Designing a minibinder for a DjlA domain protein

The target is the co-chaperone DjlA N-terminal domain-containing protein from unclassified Acidobacteriota.

Target sequence: MASTRKKNTTRRATSAGRGARPRVLTVDQAIIAVLIGSMMANDHVSAEESERAHHVTWSMRRFRRRSGDTVGRLIGRVRERIVVEGPAAVVQQASKVIPAAMRPSVLAVAADLVLVDGTLQRQERQFLSELARQLKIAPALALQILKIVAIKNAI

Starting binder: GEEFSEEERGGLKTEEARELYKKMNEIKDKLNKISSKEEARELAKEAVKILKKFKDLGNLFLFKFNYVIIVFQLSKFFPDPEEFFSELL

In silico complex, binder last:
């Protein structure tokens, strides 16, 4: 009975289609989606964000030993998903997939990416607050994480 | 909110915008396939030209989204891709 219920999430690949894509994000795709969503959190281009995107992405223990091709494919898959569903929806899905043990780390790397000089714009603050809520991180812990990252990024 | 398809429709109503979007997707697809740093540099320059046009057309969502994707795609080739984006800043 339970052996047949899971076949419906990745059956079809309609790469250009606008139809539903019921595939569950992998953990790696979910982490990448949060990073992309973090940079989407404001309407501006920041010179430091591009440099920081490189450092945050490639310094993570999870990605630093991965090939550029592997990470590139993760980016490509997440891009396709965002085109169909929009960045907010994909980040929400990502938050459900990220294992509980990783969630504080994911909030920290997202904050590291957007806290360029230790400060946050309103849209970025709203994004990180909502991300912490979706990741089910206790507000006190989320605040501590944001505070420490802001301290680190001030210099 | 969730307006990616709405902004995509709004930003893609002219033939010029549709051509730019198609070219940008081709660049992004090529960046996934190549391993040459020199090819990536040339593709980055092409992408920046298109990003400037999205900015000039006033479609800030397409501008920001494509900028973010290109930044991440270039990260495997360049530790500091800022050099390509100075014109956008």

All structures and substitution effects here come from computational prediction, not from measurement.

1. Problem: Binder Phe65 rests against target Met40, Arg79, Ile82 and Val83, and binder Asp80 lies near the like-charged target Glu51. What follows from Phe65 to Leu with Asp80 to His? Solution: Predicted affinity rises, making this the running best. Leucine keeps all but Val83, while histidine hydrogen-bonds to Glu51. Relieving repulsion plausibly helps, though either substitution could be responsible.

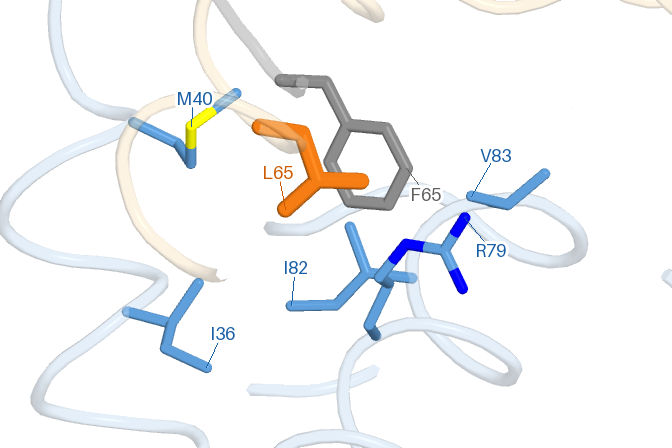
Phe65 to Leu, with the old side chain gray, the new one orange, and target residues including Met40, Arg79 and Ile82 blue. Only one of the repeated predictions is pictured each time, with dashes for its possible hydrogen bonds; some don't hold up in repeat predictions, and the text doesn't count them.

2. Problem: Binder Asn32 grazes target Asp69, Gly72 and Arg73, and Leu65 meets target Met40, Arg79 and Ile82. How does Asn32 to Ser with Leu65 to Phe fare? Solution: Predicted affinity falls sharply. Phenylalanine regains Val83, but serine only brushes Asp69, and binder Tyr21 loses Arg79. The larger ring may disturb its neighbors, although serine could share the blame.

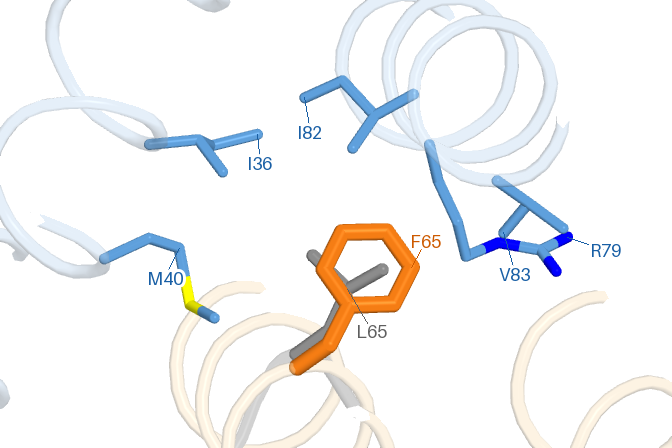
Leu65 to Phe beside target Met40, Arg79, Ile82 and Val83.

3. Problem: Binder Asn25 hydrogen-bonds to target Arg79, and Ile69 touches target Ile36, Ile75 and Arg79. What about Asn25 to Trp with Ile69 to Val? Solution: Predicted affinity is about the same, and the running best stays. Tryptophan bonds to target Glu80 instead, and valine gives up Ile36. Both original contacts look replaceable or dispensable.

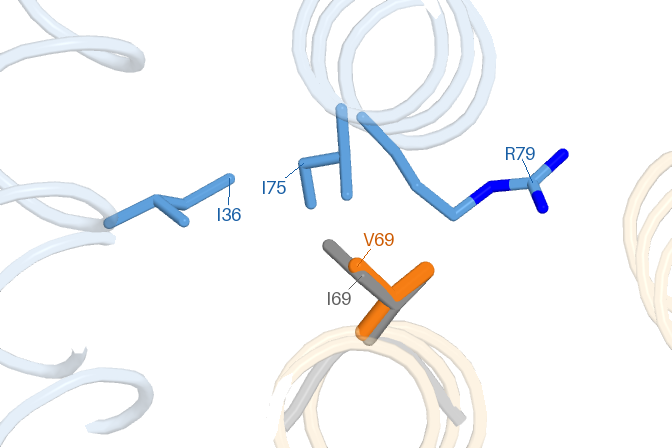
Ile69 to Val beside target Ile36, Ile75 and Arg79.

4. Problem: Binder Gly1 makes a backbone hydrogen bond to target Gln123, and Lys28 lies against target Arg79, another positive residue. What do Gly1 to Ser and Lys28 to Glu do? Solution: Predicted affinity is higher, and both are kept. Serine only skims target Asp43 and Gln123, while glutamate forms a salt bridge with Arg79. Turning repulsion into attraction is the likelier explanation.

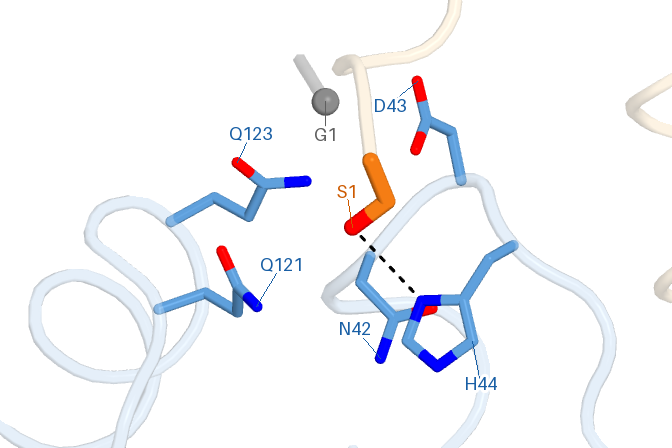
Gly1 to Ser near target Asp43 and Gln123.

5. Problem: Binder Lys76 touches target Gly68 and forms a salt bridge with target Asp69, while Leu89 contacts target Val45 and Ala47. Where do Lys76 to Phe and Leu89 to Phe lead? Solution: Predicted affinity falls. Phe76 reaches target Trp58 but cannot pair with Asp69, and Phe89 keeps only Val45. Binder Ser75 also loses its hydrogen bond to Trp58. The new ring contact may not repay the lost polar ones.

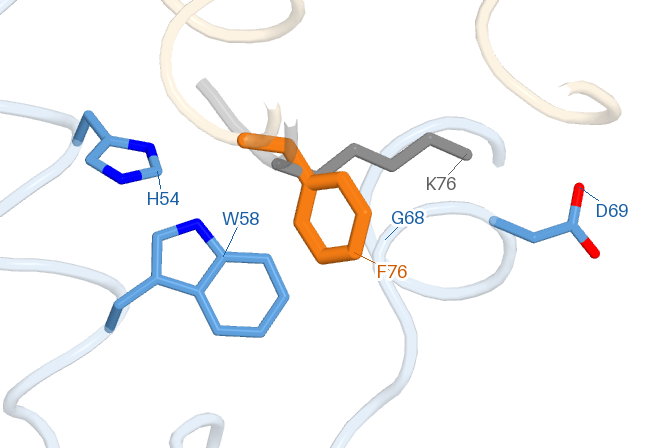
Lys76 to Phe beside target Trp58, Gly68 and Asp69.

6. Problem: Binder Val71 lightly touches target Ser50 and His54, and Leu89 sits against target Val45 and Ala47. What happens with Val71 to Ile and Leu89 to Phe? Solution: This variant's predicted affinity is lower. Isoleucine settles against Ser50, but Phe89 again misses Ala47. Binder Glu82 loses its bond to Ser50 and nears the like-charged target Glu51, so the added bulk may unsettle this edge.

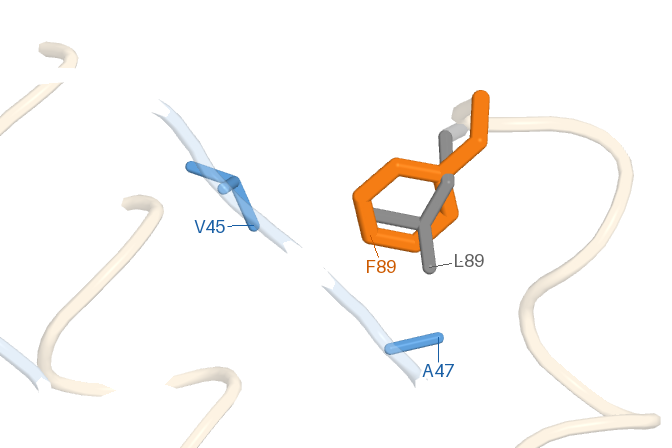
Leu89 to Phe beside target Val45 and Ala47.

7. Problem: Binder Phe61 covers target Met40, Ile82 and Pro87, and Leu62 grazes target Val83. What comes of Phe61 to Glu with Leu62 to Ile? Solution: Predicted affinity falls steeply. The binder shifts, and although isoleucine contacts Val83, glutamate retains only Pro87. A charge probably suits this hydrophobic patch much less well than a ring.

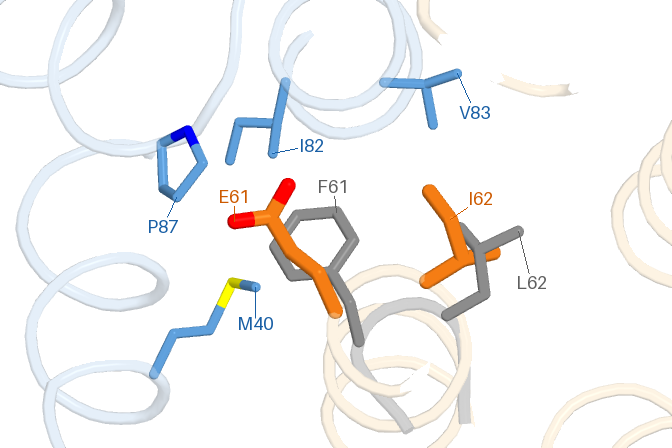
Phe61 to Glu and Leu62 to Ile beside target Met40, Ile82, Val83 and Pro87.

8. Problem: Binder Phe4 touches target Met40 and Asp43, and Ile69 lies against target Ile36, Ile75 and Arg79. How do Phe4 to Leu and Ile69 to Arg compare with the running best? Solution: Predicted affinity is far lower. Leu4 makes no lasting contact. Arg69 bonds to the backbone of target Gly72, but loses Ile36 and brings positive charge close to Arg79. Either the repulsion or the missing ring could be costly.

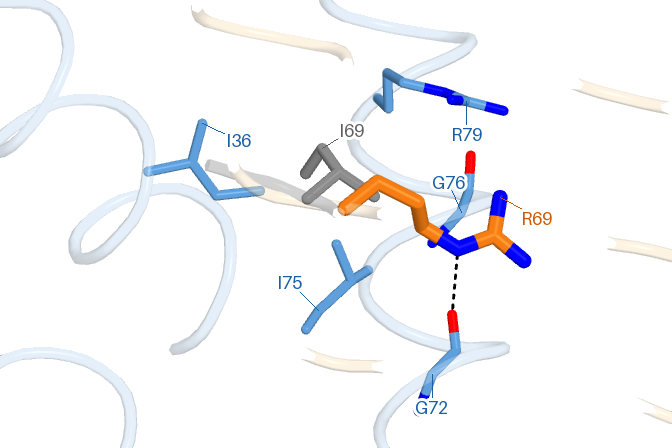
Ile69 to Arg among target Ile36, Gly72, Ile75, Gly76 and Arg79.

9. Problem: Binder Glu3 brushes target Gln123, and Phe4 meets target Met40 and Asp43. What is the effect of Glu3 to Lys with Phe4 to Tyr? Solution: Predicted affinity hardly moves, and neither is kept. Lysine touches target Asn42 and Asp43 and hydrogen-bonds to Gln123, while tyrosine holds only Met40. Contacts on a flexible terminus may be worth little, or the effects may cancel.

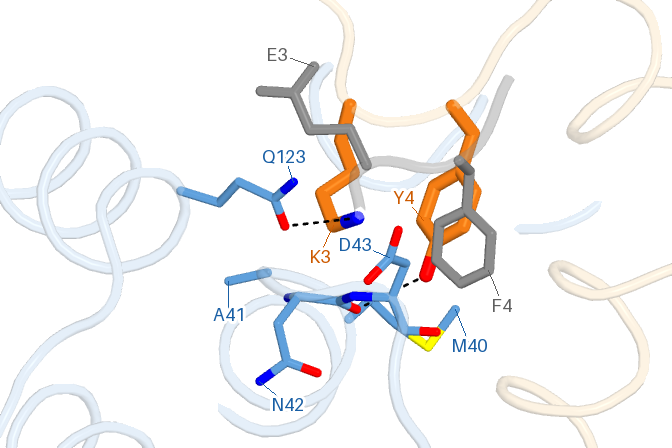
Glu3 to Lys and Phe4 to Tyr near target Met40, Asn42, Asp43 and Gln123, with the old binder laid onto the new pose.

10. Problem: Binder Lys64 hydrogen-bonds to target Asn42 and to the backbone of Met39, Asn42 and His44. Binder Phe72 nestles among target Ala53, His54, Thr57 and Ile75. What do Lys64 to Gln and Phe72 to Tyr bring? Solution: There is a large fall in predicted affinity. The binder moves, and tyrosine bonds to Thr57, while glutamine bonds only to the Met40 and Asn42 backbone. Lysine's charged tip probably fits this cluster of carbonyls better than a shorter, neutral amide.

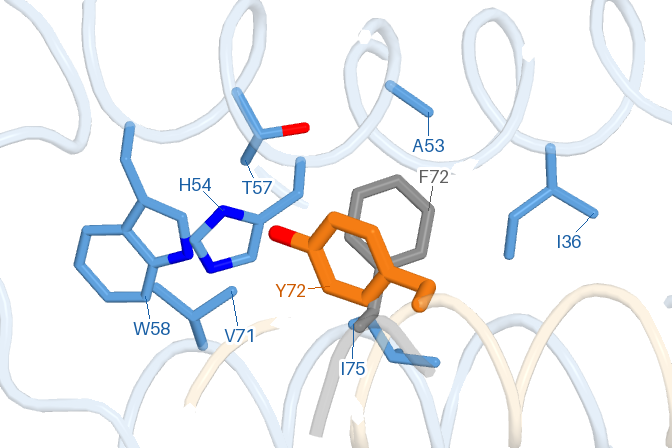
Phe72 to Tyr among target Ala53, His54, Thr57 and Ile75.

11. Problem: Binder Glu28 pairs with target Arg79, and Phe72 contacts target Ala53, His54, Thr57 and Ile75. What if Glu28 to Ile accompanies Phe72 to Tyr? Solution: Predicted affinity holds level, leaving the running best in place. Isoleucine leans on Arg79, and tyrosine adds target Met39 and the Thr57 bond. Tyrosine appears tolerated, which points to Gln64 as the trouble in variant 10. At position 28, avoiding repulsion may matter more than the salt bridge.

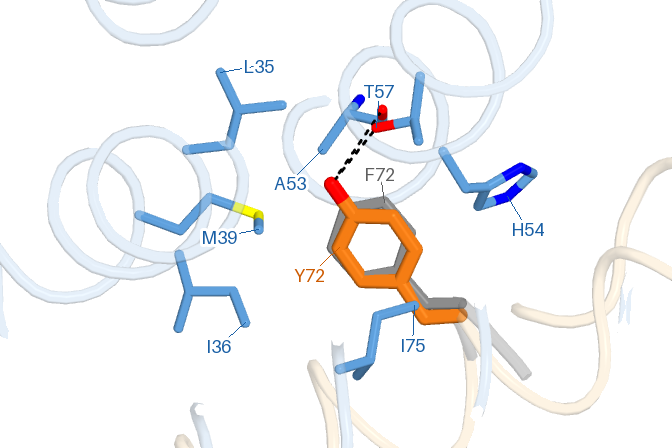
Phe72 to Tyr among target Met39, Ala53, His54, Thr57 and Ile75.

12. Problem: Binder Ser1 skims target Asp43 and Gln123, and Lys64 bonds to target Met39, Asn42 and His44. What results from Ser1 to Ile with Lys64 to Pro? Solution: Predicted affinity is much lower. Ile1 finds no stable partner, and proline merely grazes target Val45. Proline erases the lysine's hydrogen bonds and can distort a helix, making it the likelier cause.

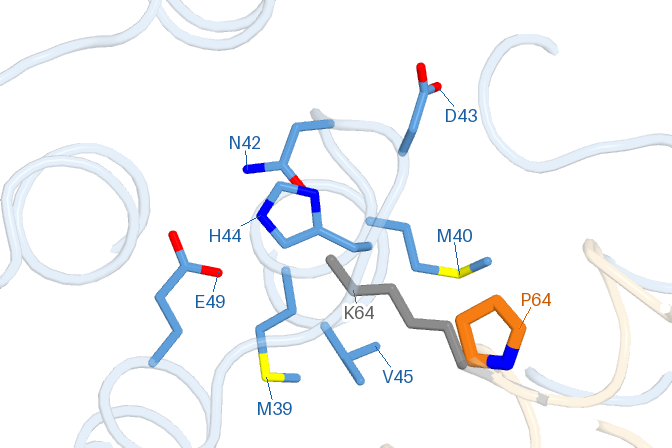
Lys64 to Pro beside target Met39, Asn42, His44 and Val45.

13. Problem: Binder Val68 touches target Met39, and Ile69 touches target Ile36, Ile75 and Arg79. How does Val68 to Ile with Ile69 to Val turn out? Solution: Predicted affinity rises, giving a new running best. Ile68 reaches target Met40 as well as Met39, while Val69 lets go of Ile36. Since Val69 brought no gain in variant 3, fuller packing at position 68 may be responsible, though the pair could act together.

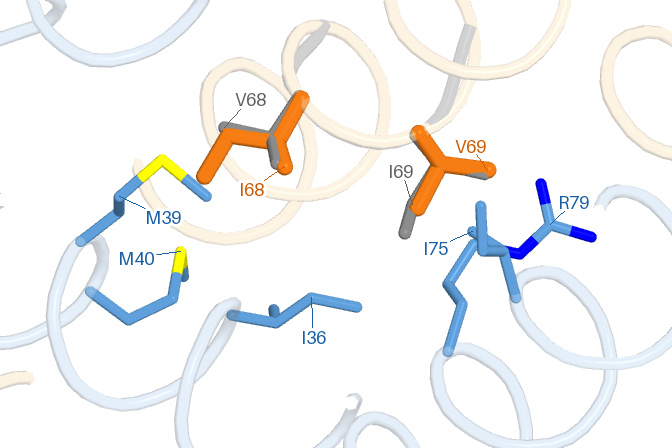
Val68 to Ile and Ile69 to Val beside target Ile36, Met39, Met40, Ile75 and Arg79.

14. Problem: Binder Arg9 rests on target Pro87, and Val69 on target Ile75 and Arg79. What do Arg9 to Lys and Val69 to Met change? Solution: Predicted affinity is essentially unchanged, and neither is adopted. Lysine only brushes target Val83, and methionine keeps valine's partners. Position 69 seems to accept hydrophobic side chains of several sizes.

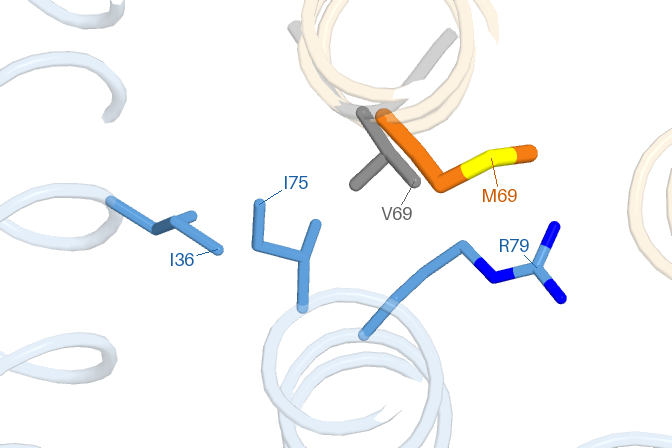
Val69 to Met beside target Ile36, Ile75 and Arg79.

15. Problem: Binder Phe72 now touches target Met39, Ala53, His54, Thr57 and Ile75, and Leu89 touches target Val45 and Ala47. What follows from Phe72 to Met with Leu89 to Phe? Solution: Predicted affinity stays about level, so the running best stands. Methionine loses Met39 and Ala53, and Phe89 trades Ala47 for target Ser46. A ring seems optional at position 72, and Phe89 alone may not explain the declines in variants 5 and 6.

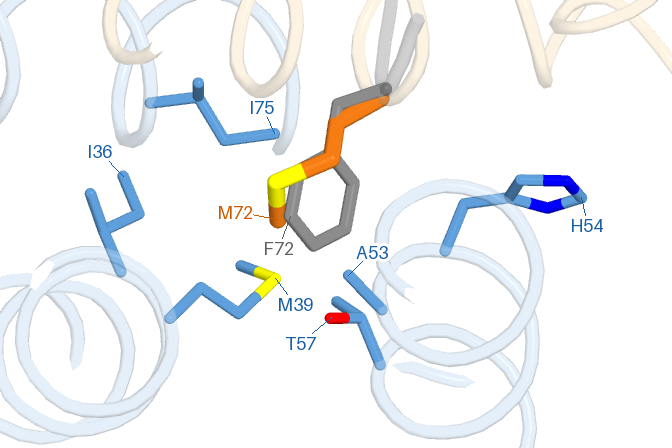
Phe72 to Met among target Met39, Ala53, His54, Thr57 and Ile75.

The overall best is variant 13, with far higher predicted affinity than the start and a confidently modelled interface. It carries Gly1 to Ser, Lys28 to Glu, Phe65 to Leu, Val68 to Ile, Ile69 to Val and Asp80 to His.

Final binder: SEEFSEEERGGLKTEEARELYKKMNEIEDKLNKISSKEEARELAKEAVKILKKFKDLGNLFLFKLNYIVIVFQLSKFFPHPEEFFSELL

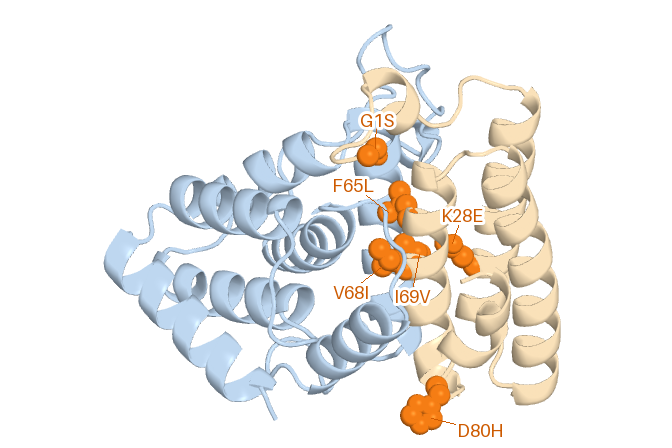
The final complex, with the target pale blue, the binder pale orange and side chains that differ from the start as orange spheres.

What does this target want? With the caution that substitutions came in pairs, the predictions favor a binder helix with a hydrophobic face: Phe61, Leu65 and Ile68 around target Met40, isoleucine, valine or methionine at 69, and phenylalanine, tyrosine or methionine at 72. They favor Lys64 reaching the target backbone from Met39 to His44. Around this core, they favor Lys76 opposite target Asp69, His80 opposite target Glu51, and glutamate or isoleucine at 28 opposite target Arg79. They disfavor replacing Lys64, putting charge at 61, and placing like charges beside target Arg79 or Glu51.